Designing a minibinder against a PilZ domain-containing protein

An exposed β-strand poses a double chemical problem: its backbone needs precisely aligned hydrogen-bond partners, and its side chains need a complementary surface. At this site on a PilZ domain-containing protein from the Parcubacteria group, a largely nonpolar stretch of strand lies among polar and charged residues. The binder is a 79-residue miniprotein. All structures and binding effects here are computed, not measured.

Target sequence: MNHGDERRKSYRANCNLNVGVSGDGKEVRAESLDISETGFKLRSHRRFVPDTRYELSFTLSPEVANIDCVATVAWINKIDDPDIFLTGFTFSEMSQENLLKIRQFIEEKGNSQDDI

Starting binder: SEEEFERRFYEVARRLLEEGEGMSDEEYDRLVEEMKNLLIARGVFVYPSDNAIKEFLEEGREEGMSPEEFLEFIRNEAQ

Backbone model:
Amino acid sequence: MNHGDERRKSYRANCNLNVGVSGDGKEVRAESLDISETGFKLRSHRRFVPDTRYELSFTLSPEVANIDCVATVAWINKIDDPDIFLTGFTFSEMSQENLLKIRQFIEEKGNSQDDI
Amino acid sequence: SEEEFERRFYEVARRLLEEGEGMSDEEYDRLVEEMKNLLIARGVFVYPSDNAIKEFLEEGREEGMSPEEFLEFIRNEAQ
Repeated sequence: MNHGDERRKSYRANCNLNVGVSGDGKEVRAESLDISETGFKLRSHRRFVPDTRYELSFTLSPEVANIDCVATVAWINKIDDPDIFLTGFTFSEMSQENLLKIRQFIEEKGNSQDDI
Repeated sequence: SEEEFERRFYEVARRLLEEGEGMSDEEYDRLVEEMKNLLIARGVFVYPSDNAIKEFLEEGREEGMSPEEFLEFIRNEAQ
């Protein structure tokens, strides 16, 4: 069934997820500020390396199984605090099953945030 | 100045969004580099990768964004 309110792939839902970011056998905890079907923005004390692939692990809600994926650093910005970074990640390896979980999460968040 | 940045950014963005599919790879890469440098010089990003700029442009073309909408889209991505 087709409906006229299909959201863009780049539409981002606000969230606060704890994300494990792994590279070279080390894991760093970061906080997501949003999520879309194509990536998300993480806040952390670590400056990640541009154009580098990292393994990510996060859970969307207690009822959804953990998501493991690979993402690539797309951009880096710095908040006024010199120890806090924002990093844009683009999902590089994301299973279709996990993508559908993200899509459903975004739709649920959009309904609860944008409804009157 | 913000006015000079916007004028040049809109010119580069218009060309990439409207003409990019018919543009030579060399000219495309040159304009992408210019856009990247403009965004860095203005402080929109500390570091945007070349691939990130190209992905932003692909989305802008798919969505039919004007240069003004595209700049706002990028600024929203950066914060």

At the start, binder residues V46, Y47 and S49 pair with the backbone of target I76 and A74, while the binder's third and fourth helices reach the surrounding surface. Each step mutates the current lead and is compared with it. Residues belong to the binder unless labelled as the target's.

1. Introduced into this binder, V46→L is a predicted improvement for binding. This strand position keeps its backbone hydrogen bond with target I76 and its contact with target N77, and leucine now also rests against target I76. The longer side chain probably buries more nonpolar surface. The variant becomes the current lead.

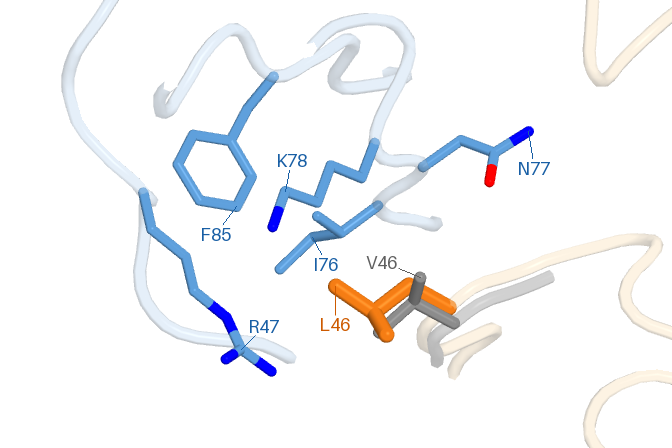
V46→L near target I76 and N77, with the old side chain gray, the new one orange and target residues blue. Only one of the repeated predictions is pictured each time, with dashes for its possible hydrogen bonds; the text follows the consensus of the predictions, so the two can differ.

2. The computed binding call for E55→S/F56→W is a gain. In the third helix, serine gives up a marginal contact with target T90, while tryptophan settles against target W75, which phenylalanine only grazes. The broader ring is a plausible cause, though the mutations are not separated. Both are kept.

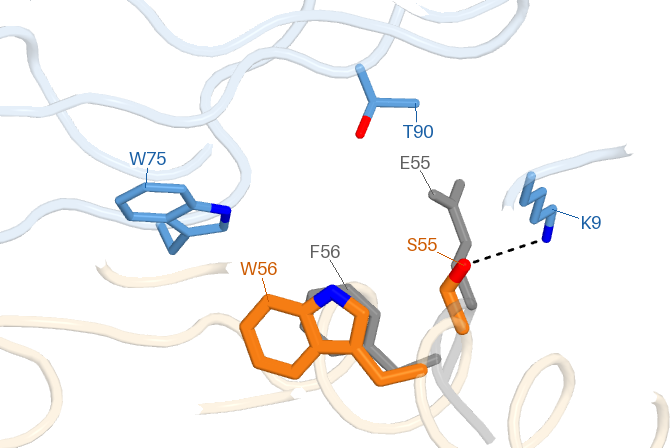
E55→S/F56→W with target K9, W75 and T90.

3. The predicted affinity of L46→Y/E58→Y/N76→L comes out behind the current lead. Y46 adds a hydrogen bond to target R47, Y58 reaches target R7, and L76 loses a faint contact with target K41. The binder shifts, and V44 loses its backbone bond to target N77. The new contacts may not repay that disturbance.

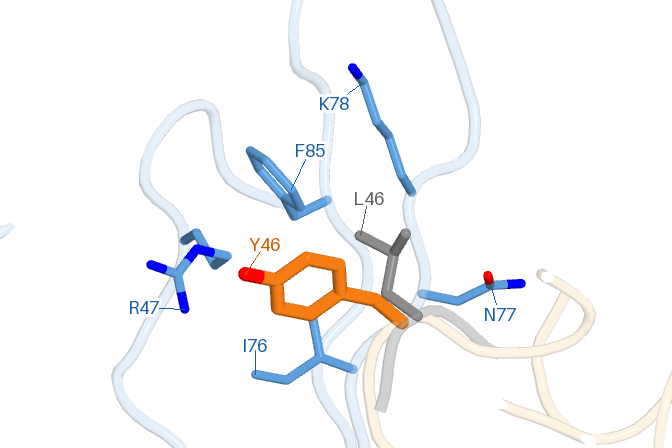
L46→Y among target R47, I76 and N77.

4. M35→L/W56→F/A78→S is a predicted setback for binding. Position 35 stays off the interface, and position 78 keeps its backbone bond to target N77. Restoring phenylalanine at 56 removes most of the packing against target W75, which supports the reading of step 2 without proving it.

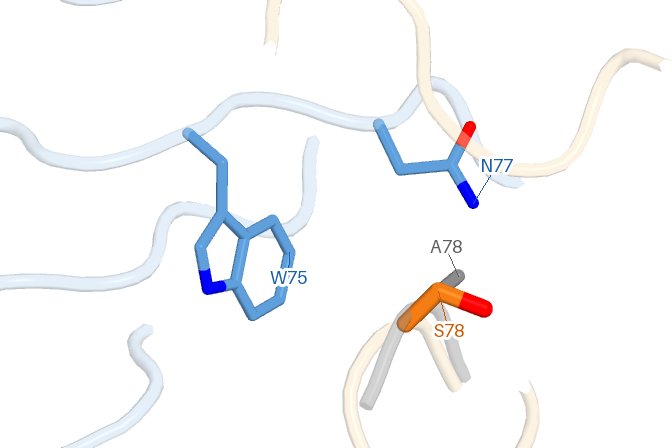
A78→S beside target W75 and N77.

5. For F45→G/L46→F/E59→Q, the modelled call is a loss. In the loop before the binder's strand, glycine trades ring packing on target W75 for a backbone bond with target K78. F46 no longer pairs with target I76, and Y47 lets go of target P50 and D51, suggesting a displaced strand. Position 59 has no stable contact either way.

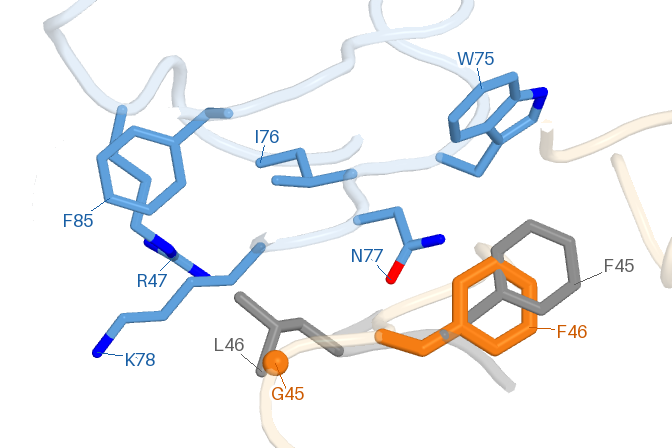
F45→G/L46→F with target W75, I76, N77 and K78.

6. In expected affinity, F45→G/Y47→F/E62→R trails the current lead. No reliable bound arrangement emerges, so the new contacts are unknown. The mutations remove the ring that meets target W75 and the hydroxyl that probably bonds to target D51, and either could matter. The original E62 makes no lasting contact.

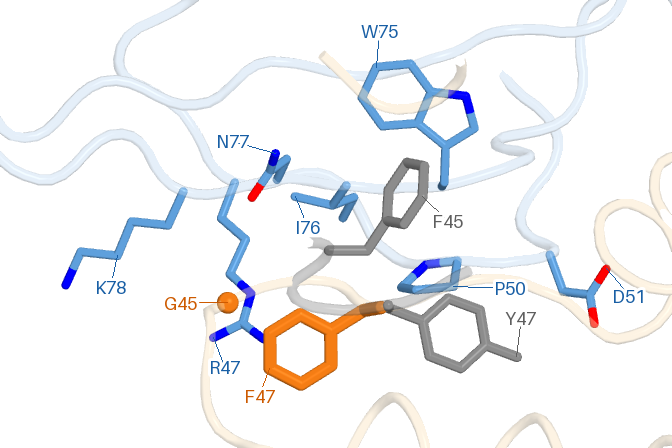
F45→G/Y47→F with target P50, D51 and W75.

7. Introducing Y47→H/S49→E/E58→N is a large predicted setback, and the binder cannot be placed with confidence. In the current lead, Y47 and S49 pair with target I76 and A74, while E58 is unengaged. Changing two residues of the paired segment together may undermine its fit.

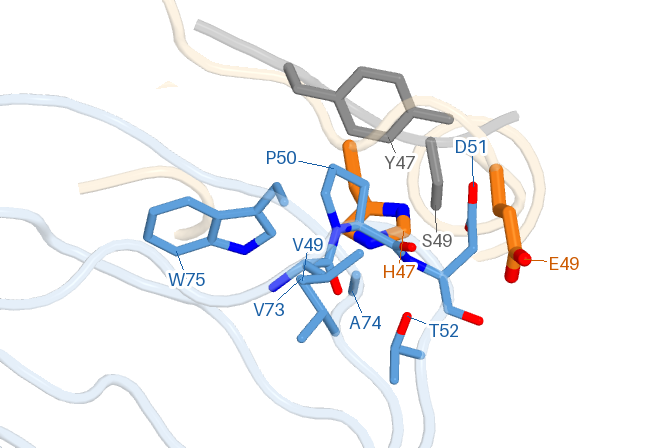
Y47→H/S49→E laid onto the earlier design's pose, near target P50, D51 and A74.

8. The computed call for E26→S/L46→W/P48→V is a large gain. W46 keeps the strand pairing and lies against target R47, I76 and K78. V48 sits on target W75, which proline only brushes, and Y47 gains packing along target A74, W75 and I76. Valine suits a β-strand better than proline, so backbone geometry may contribute alongside the larger ring. Position 26 stays off the interface. All three mutations carry forward.

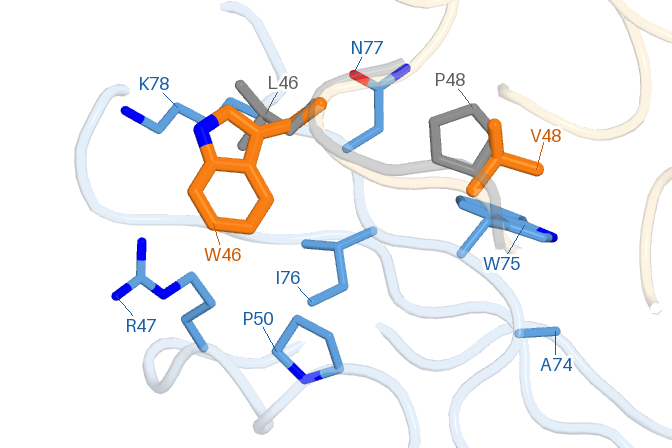
L46→W/P48→V with target R47, W75, I76 and K78.

9. The modelled affinity of A52→F/N76→F falls behind. In the third helix, F52 covers target A74 and W75, but S49 loses a hydrogen bond to the backbone of target A74. F76 only skims target R12. Bulk at 52 may buy surface at the expense of nearby polar geometry.

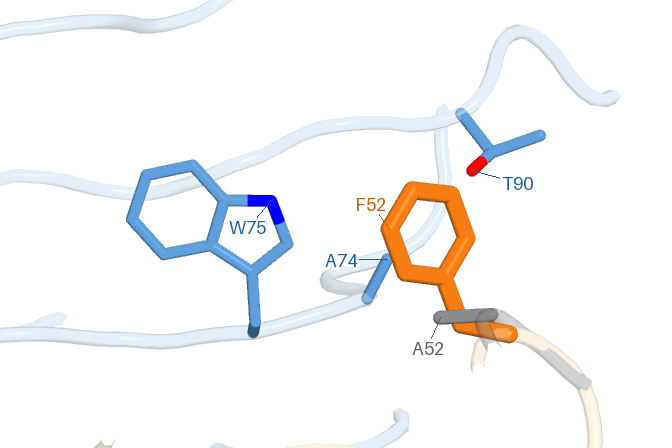
A52→F beside target A74, W75 and T90.

10. F45→Y/E63→D is a major setback for predicted binding. Y45 still lies on target W75, and D63 turns a glancing contact with target R8 into a salt bridge. A78 loses its backbone bond to target N77, but the contacts do not readily explain so large a drop.

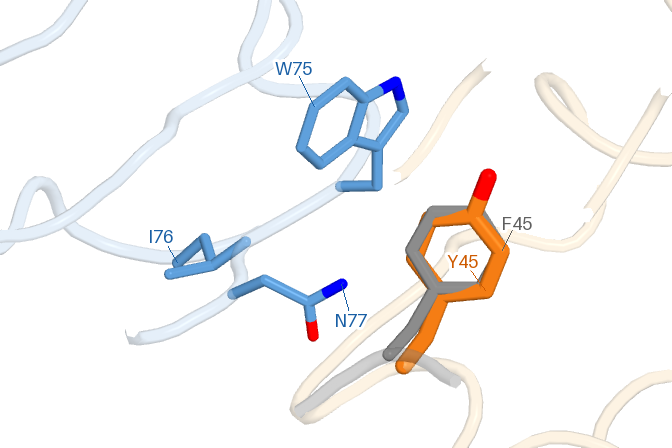
F45→Y beside target W75, I76 and N77.

11. The predicted call for F45→T/E59→Y/E77→Q is a large loss. Threonine barely reaches target W75. E59, which by now forms a salt bridge with target R8 and a hydrogen bond with target S10, gives way to a tyrosine resting on target Y11. Q77 trades the salt bridge with target R12 for a backbone bond to target K41. Lost packing and lost charge pairing may both contribute.

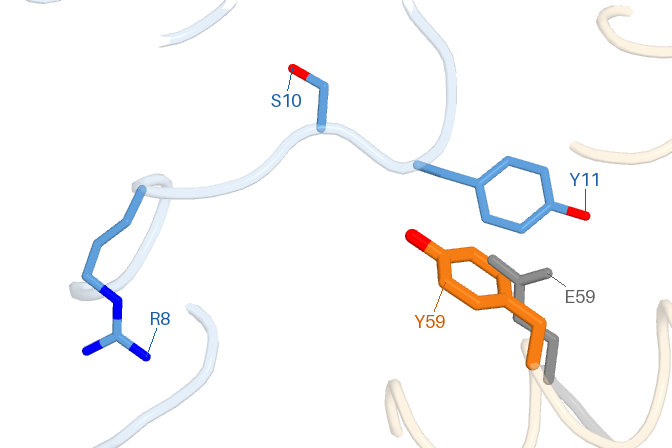
E59→Y with target R8, S10 and Y11.

12. The computed affinity of G43→N/F45→Y comes out far behind. N43 loses a slight touch on target N77, Y45 stays on target W75, and A78 again loses its bond to target N77. The echo of step 10 casts suspicion on the added hydroxyl, although the loop may also need glycine's flexibility.

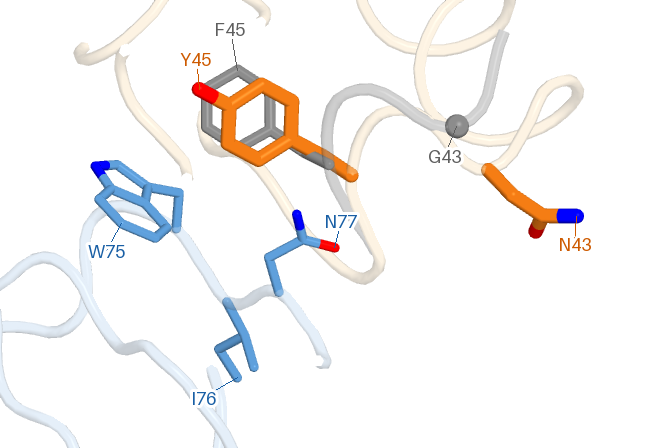
G43→N/F45→Y near target W75, I76 and N77.

13. In this binder, F45→I/S49→V is a severe predicted setback, with no dependable bound structure. Isoleucine removes the ring facing target W75, and valine lacks the hydroxyl that likely bonds to the backbone of target A74. Either could be responsible.

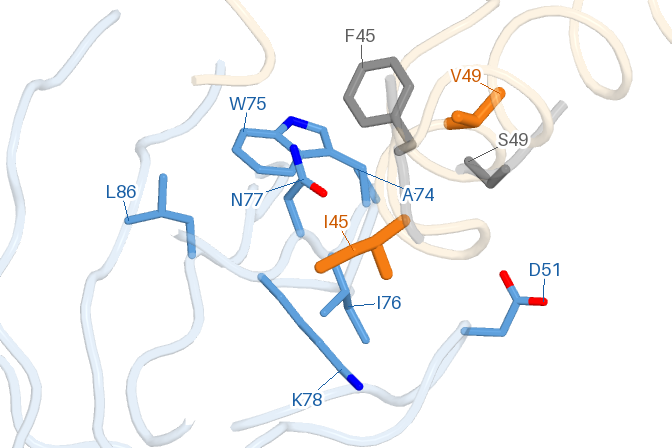
F45→I/S49→V laid onto the earlier design's pose, near target A74 and W75.

14. The modelled call for A41→G/Y47→W/A78→S is a gain. W47 replaces the hydrogen bond to target D51 with packing, while still covering target P50 and V73 through I76. W46 gains a backbone bond to target N77, S78 retains one, and position 41 stays out of contact. A broader ring may suit this patch better than a hydroxyl does. All three mutations enter the current lead.

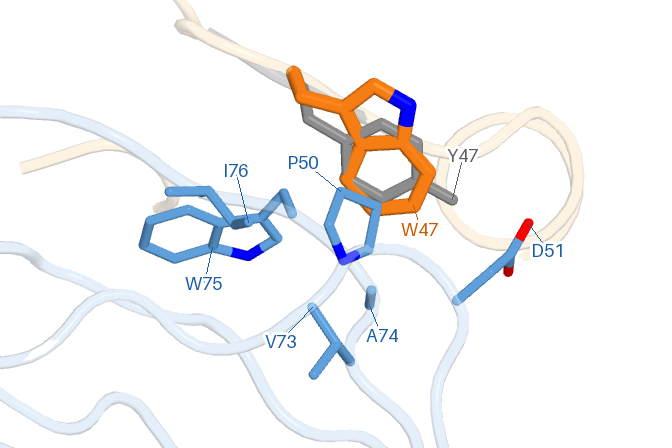
Y47→W with target P50, D51 and V73 through I76.

15. Set against the current lead, V44→S/W47→F/E77→A comes out far behind in predicted affinity. Position 44 switches its backbone bond from target N77 to target K78, and A77 cannot form the salt bridge with target R12. F47 touches the same residues as tryptophan, but presumably buries less surface. Several penalties may be adding up.

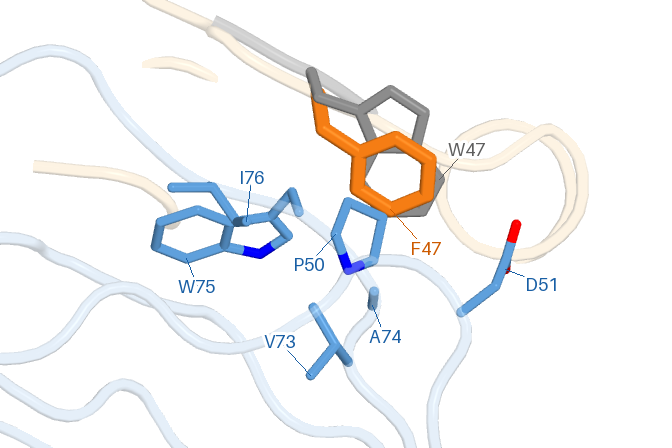
W47→F with target P50, D51 and V73 through I76.

16. F45→Y/A52→V/E77→R is an expected setback for binding. Y45 and V52 keep their respective partners, target W75 and A74, but R77 puts a positive charge beside target R12, where repulsion is likely. S49 also loses a bond to target A74, and E59 its salt bridge with target R8.

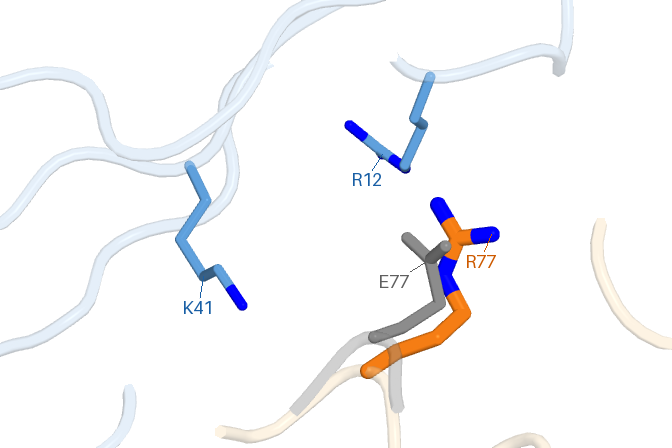
E77→R near target R12 and K41.

17. The computed call for A52→Y/E59→L/E63→K is a heavy loss. Like phenylalanine, Y52 reaches target W75 while S49 loses a bond to target A74. L59 and K63 both disengage from target R8, and the bond to target S10 disappears. Crowding and the removal of acidic partners are both plausible causes.

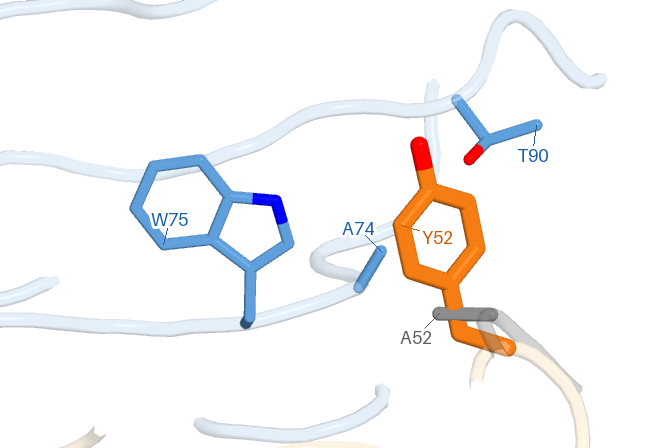
A52→Y beside target A74, W75 and T90.

18. The predicted affinity of E77→Q comes out about even. In the fourth helix, glutamine replaces the salt bridge to target R12 with a hydrogen bond, while E63 slips off target R8. A neutral polar partner therefore seems sufficient at 77. The current lead is unchanged.

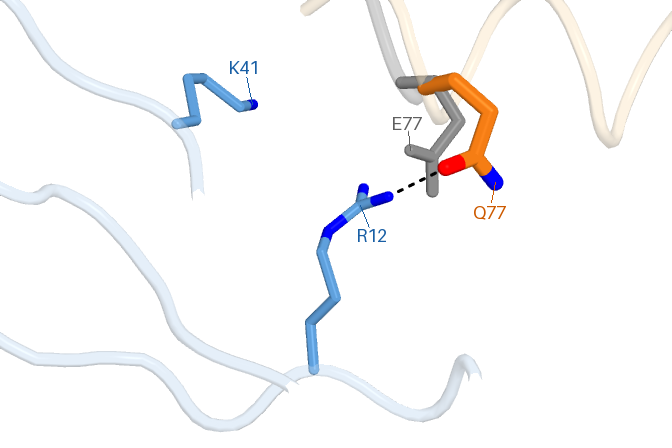
E77→Q near target R12 and K41.

The best design is the one from step 14, with predicted binding far better than the start and a confidently modelled interface. Relative to the starting binder, it carries E26→S/A41→G/V46→W/Y47→W/P48→V/E55→S/F56→W/A78→S.

Final sequence: SEEEFERRFYEVARRLLEEGEGMSDSEYDRLVEEMKNLLIGRGVFWWVSDNAIKSWLEEGREEGMSPEEFLEFIRNESQ

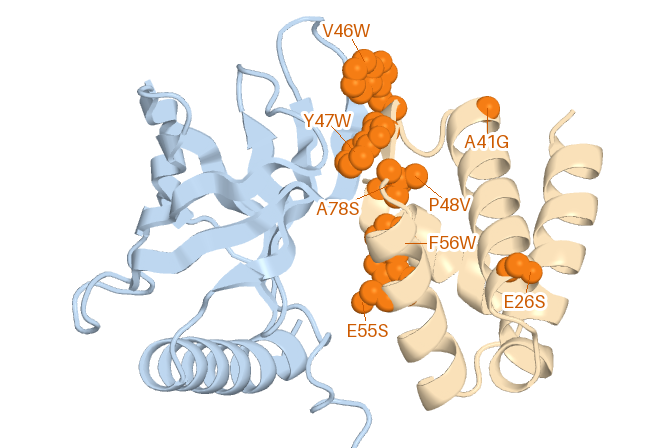
The final complex, with the target pale blue, the binder pale orange and side chains that differ from the start as orange spheres.

For this target, the predictions favor a binder whose residues 46 to 49 pair with the backbone of target A74 and I76 and cover the neighboring surface with nonpolar side chains. The preferred combination is tryptophan at 46 and 47, valine at 48 and a small, hydrogen-bonding serine at 49. F45 and W56 join V48 around target W75. Farther out, the predictions favor glutamates at 59 and 63 facing target R8, and glutamate or glutamine at 77 facing target R12.

Most of these preferences are inferred from combined mutations, as are the changes to avoid. Every variant that replaces F45 fares worse in the predictions, even with tyrosine, and so does every variant that enlarges A52. Positive charge beside the target's arginines also looks unfavorable, as does extra side-chain contact gained at the expense of hydrogen bonds to the target's strand.